# Reshaping a nanobody against a sulfur carrier protein

The target is the molybdopterin synthase sulfur carrier subunit of Ruficoccus amylovorans.

Target: MKQIKILYFGQLRQARGLAEETVNTPAETLAELFTLQSASHGLTLASRHLKMARNDEFCPPAEALCDGDTVAFLPPVCGG

Starting nanobody: QVQLQESGGGLVQAGGSLRLSCAASERNPSINFMGWFRQGPGKEREFAAAIRLKSGSTYYADSVKGRFTISRDNDKNTVYLQMNSLKPDDTAVYYCAALSVDYNYDGDEVYFDVYWGQGTQVTVSS

Predicted complex (target, then binder):
């Protein structure tokens, strides 16, 4: 299990009801972390173009997590 | 589309044991985890246990660690949850879940999906 700080933006912030939280997670990548959080809290997106950042740097969803990381989930701006 | 079939729920006295099974309808290489979530009366759904299909690594919520054991049979696309030393607080509907990550043809989109079973009731009487 890793301890990760998660920042939620846009519609994800509204869906989760929090701007940030710290979790202990079995996820090994940012994509897995998002999937687990979606399962736990019913998070849904109108678009699958979710940008992800690890420690303030944009990264692919497959980027590995390290214990103590800060992760941001940034849904697309309005375009729909 | 992956379908999950759960079995093994029921009524048991405190201190007893149950074993849940969850069979996936097909092998799906995009599925990273299979596991169990549970929802007790008037409570939010919570993570209980998961197994990473590629490595076999197992993960448990603190509330079940040491009492529950998740395992898999990759040949049968099936995961099991052995629940020992059951307590009344373990009373819940237990949902099997499969968590997947997939990419579109061009690789510029990532698809995140959770597949759910229908749930199986576990009731632990005092």
């Amino acid at each position: 299990m890793k301890q990760i700080k998660i920042l939620y933006f846009g519609q994800l912030r509204q869906a989760r009801g929090l701007a940030e939280e710290t979790v202990n997670t079995p996820a090994e990548t940012l994509a897995e972390l998002f999937t687990l959080q979606s399962a736990s809290h019913g998070l849904t997106l109108a678009s699958r173009h979710l940008k992800m950042a690890r420690n303030d740097e944009f990264c692919p969803p497959a980027e590995a997590l390290c214990d103590g990381d800060t992760v941001a989930f940034l849904p697309p701006v309005c375009g729909g | 589309q992956v379908q999950l079939q759960e079995s093994g729920g029921g009524l048991v006295q405190a201190g007893g044991s149950l074993r849940l099974s969850c069979a996936a309808s097909e092998r799906n290489p995009s599925i990273n985890f299979m596991g169990w979530f549970r929802q007790g009366p008037g409570k939010e759904r919570e993570f209980a246990a998961a197994i990473r299909l590629k490595s076999g690594s197992t993960y448990y919520a603190d509330s079940v660690k040491g009492r529950f054991t998740i395992s898999r049979d990759n040949d049968k696309n099936t995961v099991y949850l052995q629940m020992n030393s059951l307590k009344p607080d373990d009373t819940a509907v237990y949902y099997c879940a499969a968590l997947s990550v997939d990419y579109n043809y061009d690789g510029d989109e990532v698809y995140f999906d959770v597949y759910w079973g229908q749930g199986t009731q576990v009731t632990v009487s005092s």

Numbering runs sequentially along each chain, without an antibody scheme. The site centers on a target helix carrying A31, E32, F34, T35, L36 and A39, with M1, P26, E28, M52 and P61 around it. All structures are modeled, and every verdict on binding is a prediction drawn from a score of the modeled interface. The starting design is the first lead.

## Trial 1

L99I+D108S+Y111D+F112Y alters CDR3. L99 rests on target T35 and L36, D108 has no steady partner, Y111 lies against target R48, and F112 covers target A31, F34 and M52.

The variant is level with the current lead. D111 forms a salt bridge with R48, but Y112 trades A31 and M52 for T35, and binder R52 loses a hydrogen bond. Gains and losses may cancel.

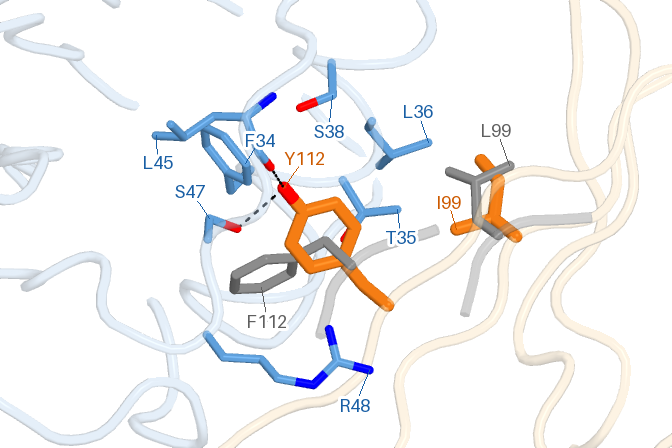
F112Y and L99I near target F34, T35 and L36, with old side chains gray, new ones orange and target residues blue. Each close-up shows one of several predicted models, with close polar atoms joined by dashes; the description keeps to bonds found in a majority of the models.

## Trial 2

Next comes Y59F+D108Y+E109R+F112Y. In CDR2, Y59 sits on target M1 and P26, while CDR3's E109 hydrogen-bonds to target H49.

By the score, little changes. F59 keeps both partners, suggesting that the ring suffices here. R109 loses the hydrogen bond, Y108 only grazes the target, and Y112 again settles on F34 and T35.

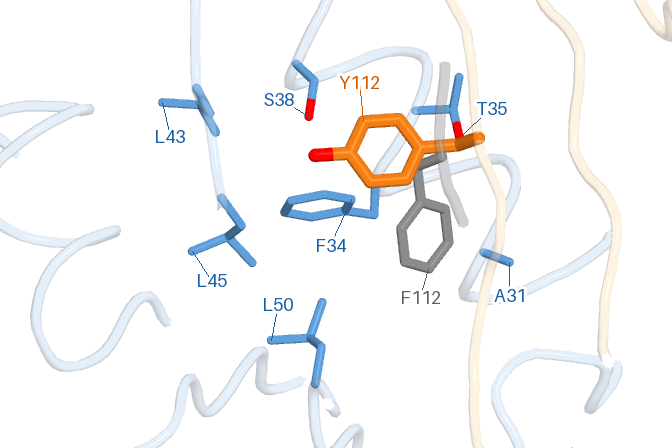
F112Y beside target A31, F34 and T35.

## Trial 3

Y59I+L99Y replaces the ring on target M1 and P26 and the leucine on target T35 and L36.

This pair is inferior by the score and yields no reliable pose. Lost flat packing at 59 or crowding at 99 could be responsible.

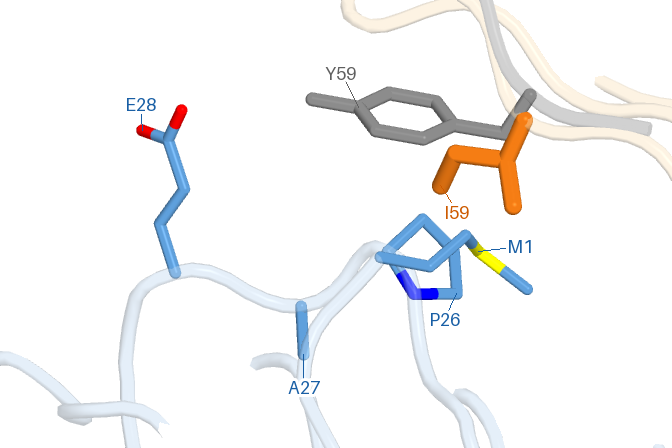
Y59I, laid onto the earlier design's pose, near target M1 and P26.

## Trial 4

F33P+R52G+Y103P+D113G reaches all three CDRs. F33 touches target P26 and E32. R52 forms salt bridges with target E28 and E32 and hydrogen-bonds to P26's backbone. Y103 and D113 merely brush target A62 and T35, respectively.

The score finds the variant inferior, and its placement is uncertain. Glycine cannot replace arginine's charge pairing, and the prolines may also distort the loops.

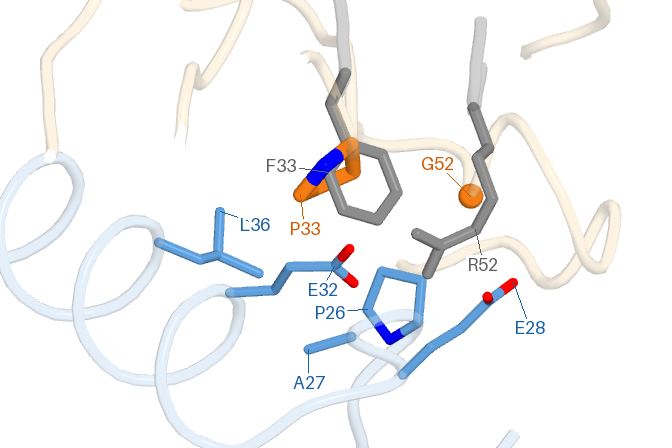
R52G and F33P near target P26, E28 and E32.

## Trial 5

F33H+Y103N+D108N+F112L changes three aromatics, including F33 on target P26 and E32 and F112 on target A31, F34 and M52.

It is inferior to the current lead, with no dependable pose. Reduced hydrophobic surface is a plausible cause.

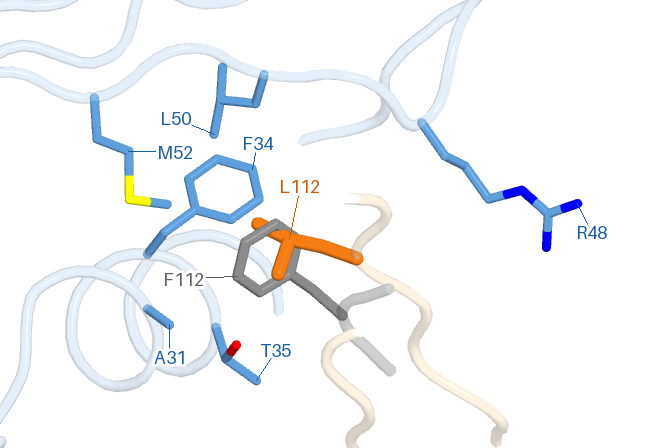
F112L beside target A31, F34 and M52.

## Trial 6

F33D+Y103S+F112W+V114I revisits those aromatics and adds V114, which touches target A39.

The result is inferior by the score. No trustworthy pose is available, but an aspartate at 33 might repel target E32.

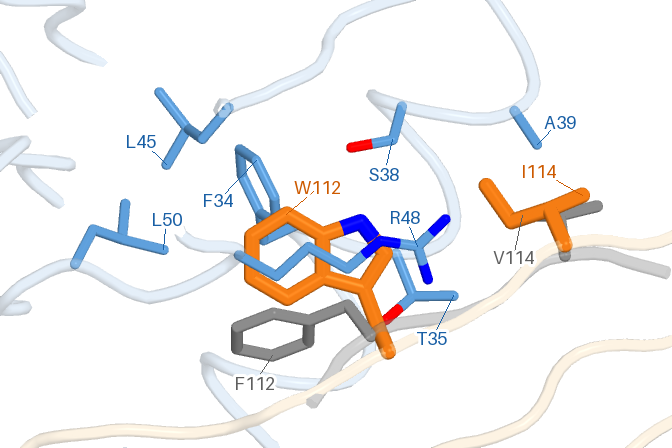
F112W and V114I near target F34, T35 and A39.

## Trial 7

R52G+Y111F+F112Y removes the arginine paired with target E28 and E32 and alters the rings on target R48 and F34.

The score rates it inferior, and the pose is unresolved. Since F112Y was tolerated twice and Y111F is conservative, the missing arginine is the likeliest cause.

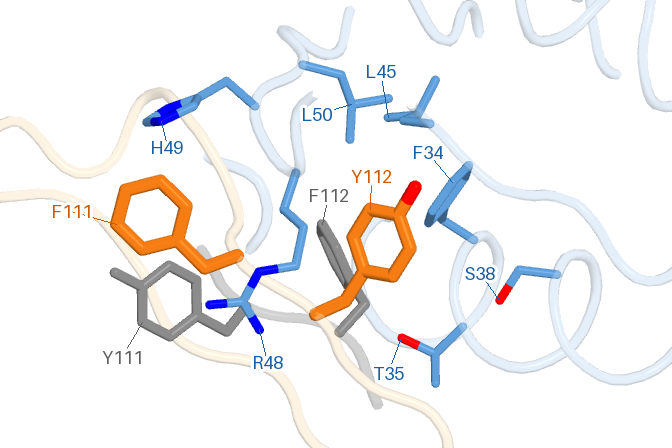
F112Y and Y111F near target F34 and R48.

## Trial 8

D108S+V110F+D113A stays within CDR3. V110 touches only target P61, and neither aspartate makes a firm contact.

The variant is far superior by the score and becomes the current lead. F110 spans target A31, F34, M52 and P61, and its backbone hydrogen-bonds to target S47. Binder F112 shifts to F34, T35, S38 and S47. Two rings probably cover this largely nonpolar surface better than one, though shedding two negative charges may also help.

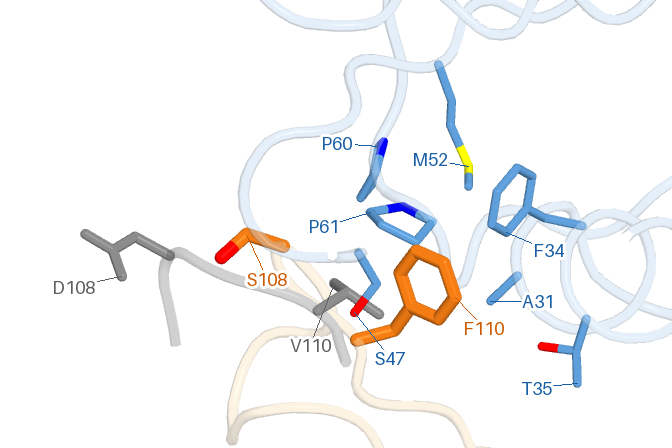
V110F and D108S near target A31, F34, M52 and P61.

## Trial 9

F33I+R52E+Y59F+L99T changes the three residues around target P26, plus the leucine on target T35 and L36.

It proves far inferior, without a credible pose. Glutamate at 52 would face target E28 and E32, probably turning attraction into repulsion.

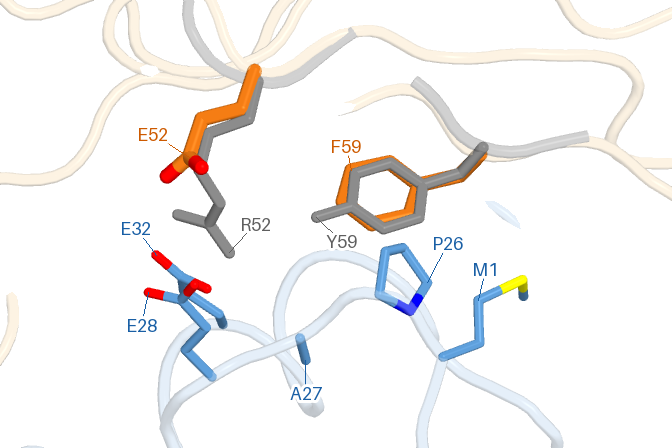
Y59F and R52E, laid onto the earlier design's pose, near target P26, E28 and E32.

## Trial 10

P29D+F112P pairs a CDR1 position lacking steady contacts with the ring on target F34, T35, S38 and S47.

The score is essentially unchanged, so the lead stays. D29 finds no partner, and P112 keeps only T35 and S47. Perhaps the ring at 112 matters less once F110 covers F34.

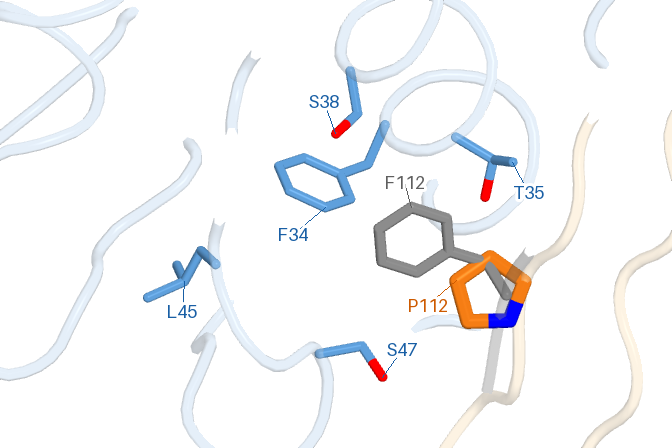
F112P beside target F34, T35 and S47.

## Trial 11

F33L+V114I changes the ring on target P26 and E32 and the valine on target A39.

Superior by the score, this becomes the current lead. L33 moves onto target L36, I114 reaches target T35, S38 and A39, and the binder's framework F47 gains M1 and P26. A closer fit along the helix is the likely benefit, although neither mutation is tested alone.

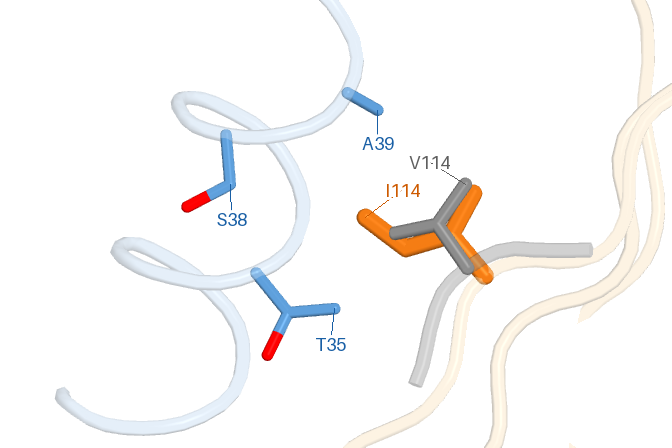
V114I against target T35, S38 and A39.

## Trial 12

In Y59F+S108I+F112L, Y59 starts on target M1 and P26, S108 skims target P60 and P61, and F112 lies on target F34, T35 and S47.

The variant is far inferior by the score. Yet F59 and L112 keep the same partners, I108 still skims P61, and binder F47 loses just M1. The contacts do not explain so large a drop.

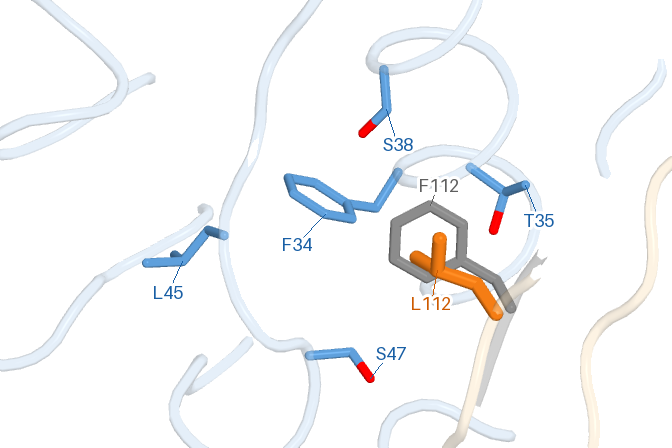
F112L near target F34, T35 and S47.

## Trial 13

L53Q+L99I+S100I+E109S includes two positions without steady contacts, 53 and 100. L99 touches target T35 and L36, and E109 grazes target R48 and P61.

The score judges it superior, and all four mutations enter the current lead. I99 keeps only L36, and the other three make no firm contact. Elsewhere, binder E44 gains a hydrogen bond to target H41 and binder V101 gains A31, so the benefit may come indirectly, through loop shape or seating.

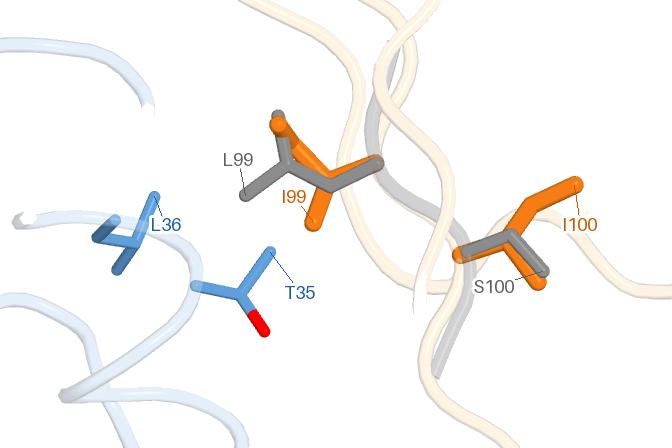
L99I and S100I near target T35 and L36.

## Trial 14

L33P+Y103R+F110Y alters L33 on target L36 and F110 on target A31, F34, M52 and P61. Y103 by now hydrogen-bonds to target T29 and lies against A31, P61 and A62.

The outcome is far inferior, with no reliable placement. A charge and a hydroxyl may suit this nonpolar patch poorly, and proline could disturb CDR1.

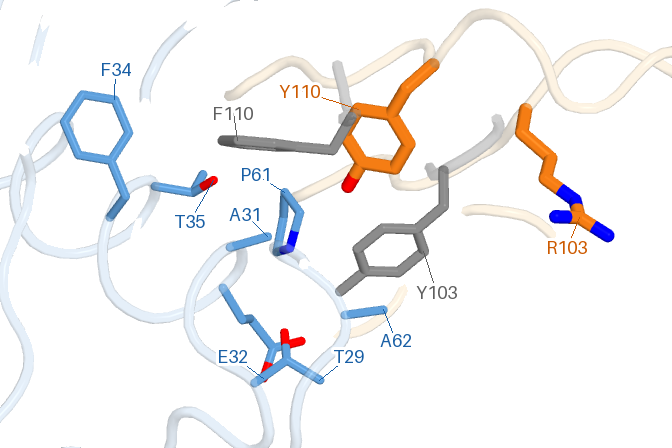
F110Y and Y103R, laid onto the earlier design's pose, near target A31, F34 and P61.

## Trial 15

M34I+Y111D changes two binder residues that currently have no steady target contact.

The score barely distinguishes it from the current lead, which stays. I34 remains out of contact and D111 only brushes target S47, without its salt bridge from trial 1. Both positions appear peripheral.

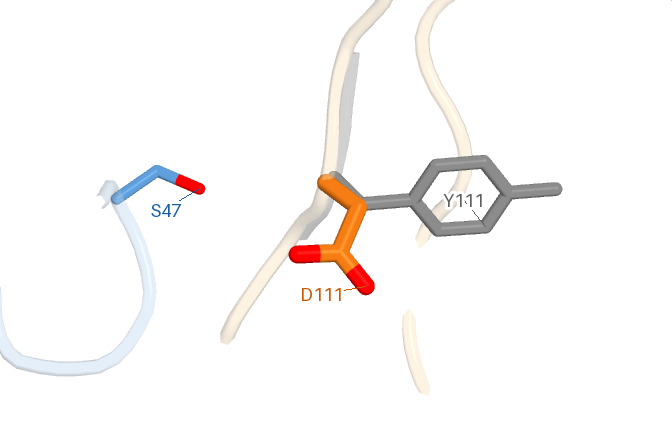
Y111D near target S47.

## Trial 16

Y59Q+S108T+F112Y involves Y59 on target M1 and P26, S108 at the edge of target P61, and F112 on target F34, T35 and S38.

By the score, it is inferior. Q59 keeps its partners and adds a hydrogen bond to M1's backbone, while Y112 swaps S38 for S47. The new bond may not repay the lost ring at 59.

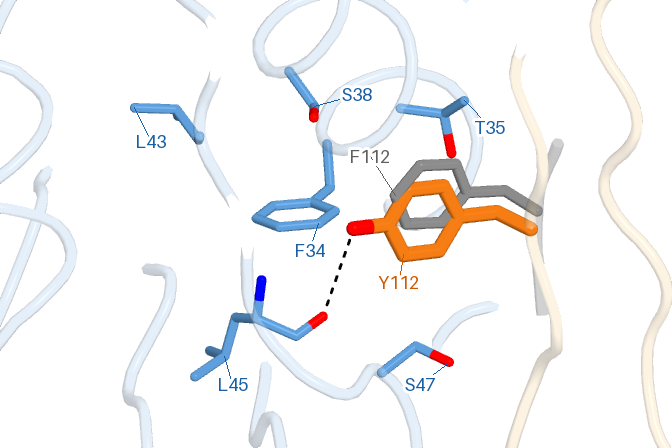
F112Y beside target F34, T35, S38 and S47.

## Trial 17

R52K+Y103F+G107N+F112Y changes the hydrogen-bond partners of target P26 and T29, a glycine skirting target P60 to A62, and the ring on target F34.

This variant is far inferior. K52 preserves both salt bridges, but the bonds to P26 and T29 disappear, and binder L33 leaves L36. New hydrogen bonds from Y112 to target L45's backbone and Y59 to target E28 apparently cannot compensate. Replacing glycine may also strain CDR3.

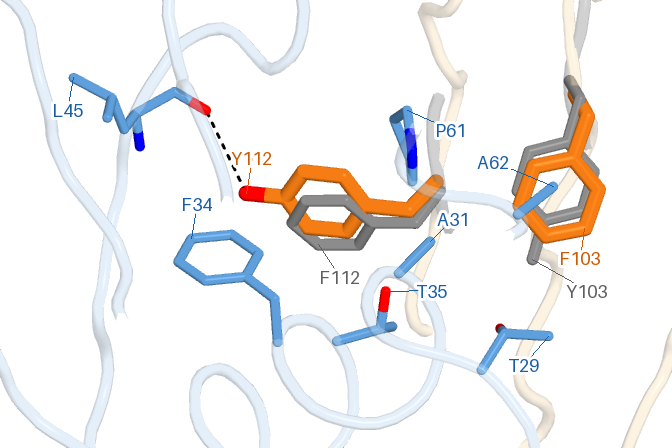
F112Y and Y103F near target T29, F34, L45 and P61.

## Trial 18

I99W+F112S enlarges the residue on target L36 and shrinks the one on target F34, T35 and S38.

The score marks it far inferior. W99 still touches L36 and S112 hydrogen-bonds to T35, but binder L33, F37 and V101 each lose a helix contact. Proline was tolerated at 112, so tryptophan's bulk or serine's polarity is a likelier cause than ring loss alone.

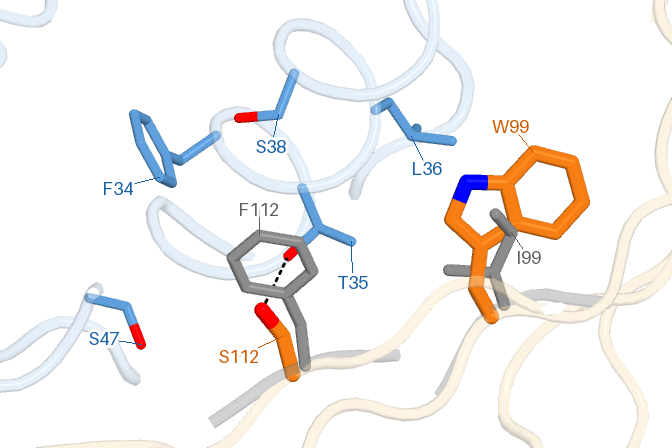
F112S and I99W near target F34, T35 and L36.

## What this target wants

The best design comes from trial 13 and carries F33L+L53Q+L99I+S100I+D108S+E109S+V110F+D113A+V114I. It is far superior to the start by the score, with a confidently predicted interface.

Final nanobody: QVQLQESGGGLVQAGGSLRLSCAASERNPSINLMGWFRQGPGKEREFAAAIRQKSGSTYYADSVKGRFTISRDNDKNTVYLQMNSLKPDDTAVYYCAAIIVDYNYDGSSFYFAIYWGQGTQVTVSS

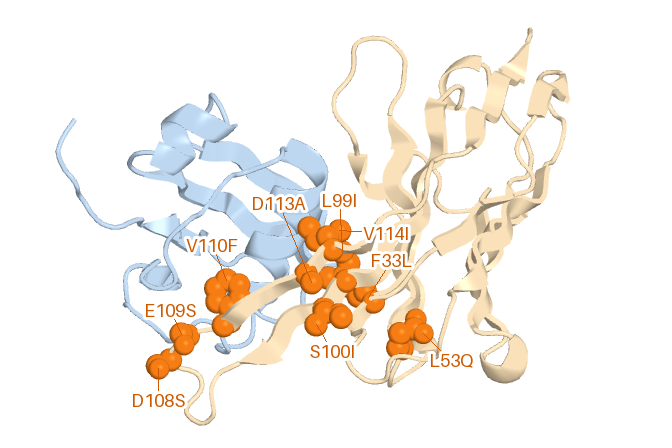
The final complex, with the target pale blue, the binder pale orange and side chains that differ from the start as orange spheres.

The predictions favor broad hydrophobic coverage: phenylalanine at binder 110 on target A31, F34, M52 and P61, with F112 alongside, and medium aliphatic side chains at 33, 99 and 114 along target L36 and A39. They also favor arginine at 52 facing target E28 and E32, tyrosine at 103 reaching target T29, and an aromatic at 59 over target M1 and P26.

Because mutations came in groups, individual preferences remain inferences. The predictions discourage removing or reversing the charge at 52, placing large aromatics at 99, and trading established packing for an extra hydrogen bond.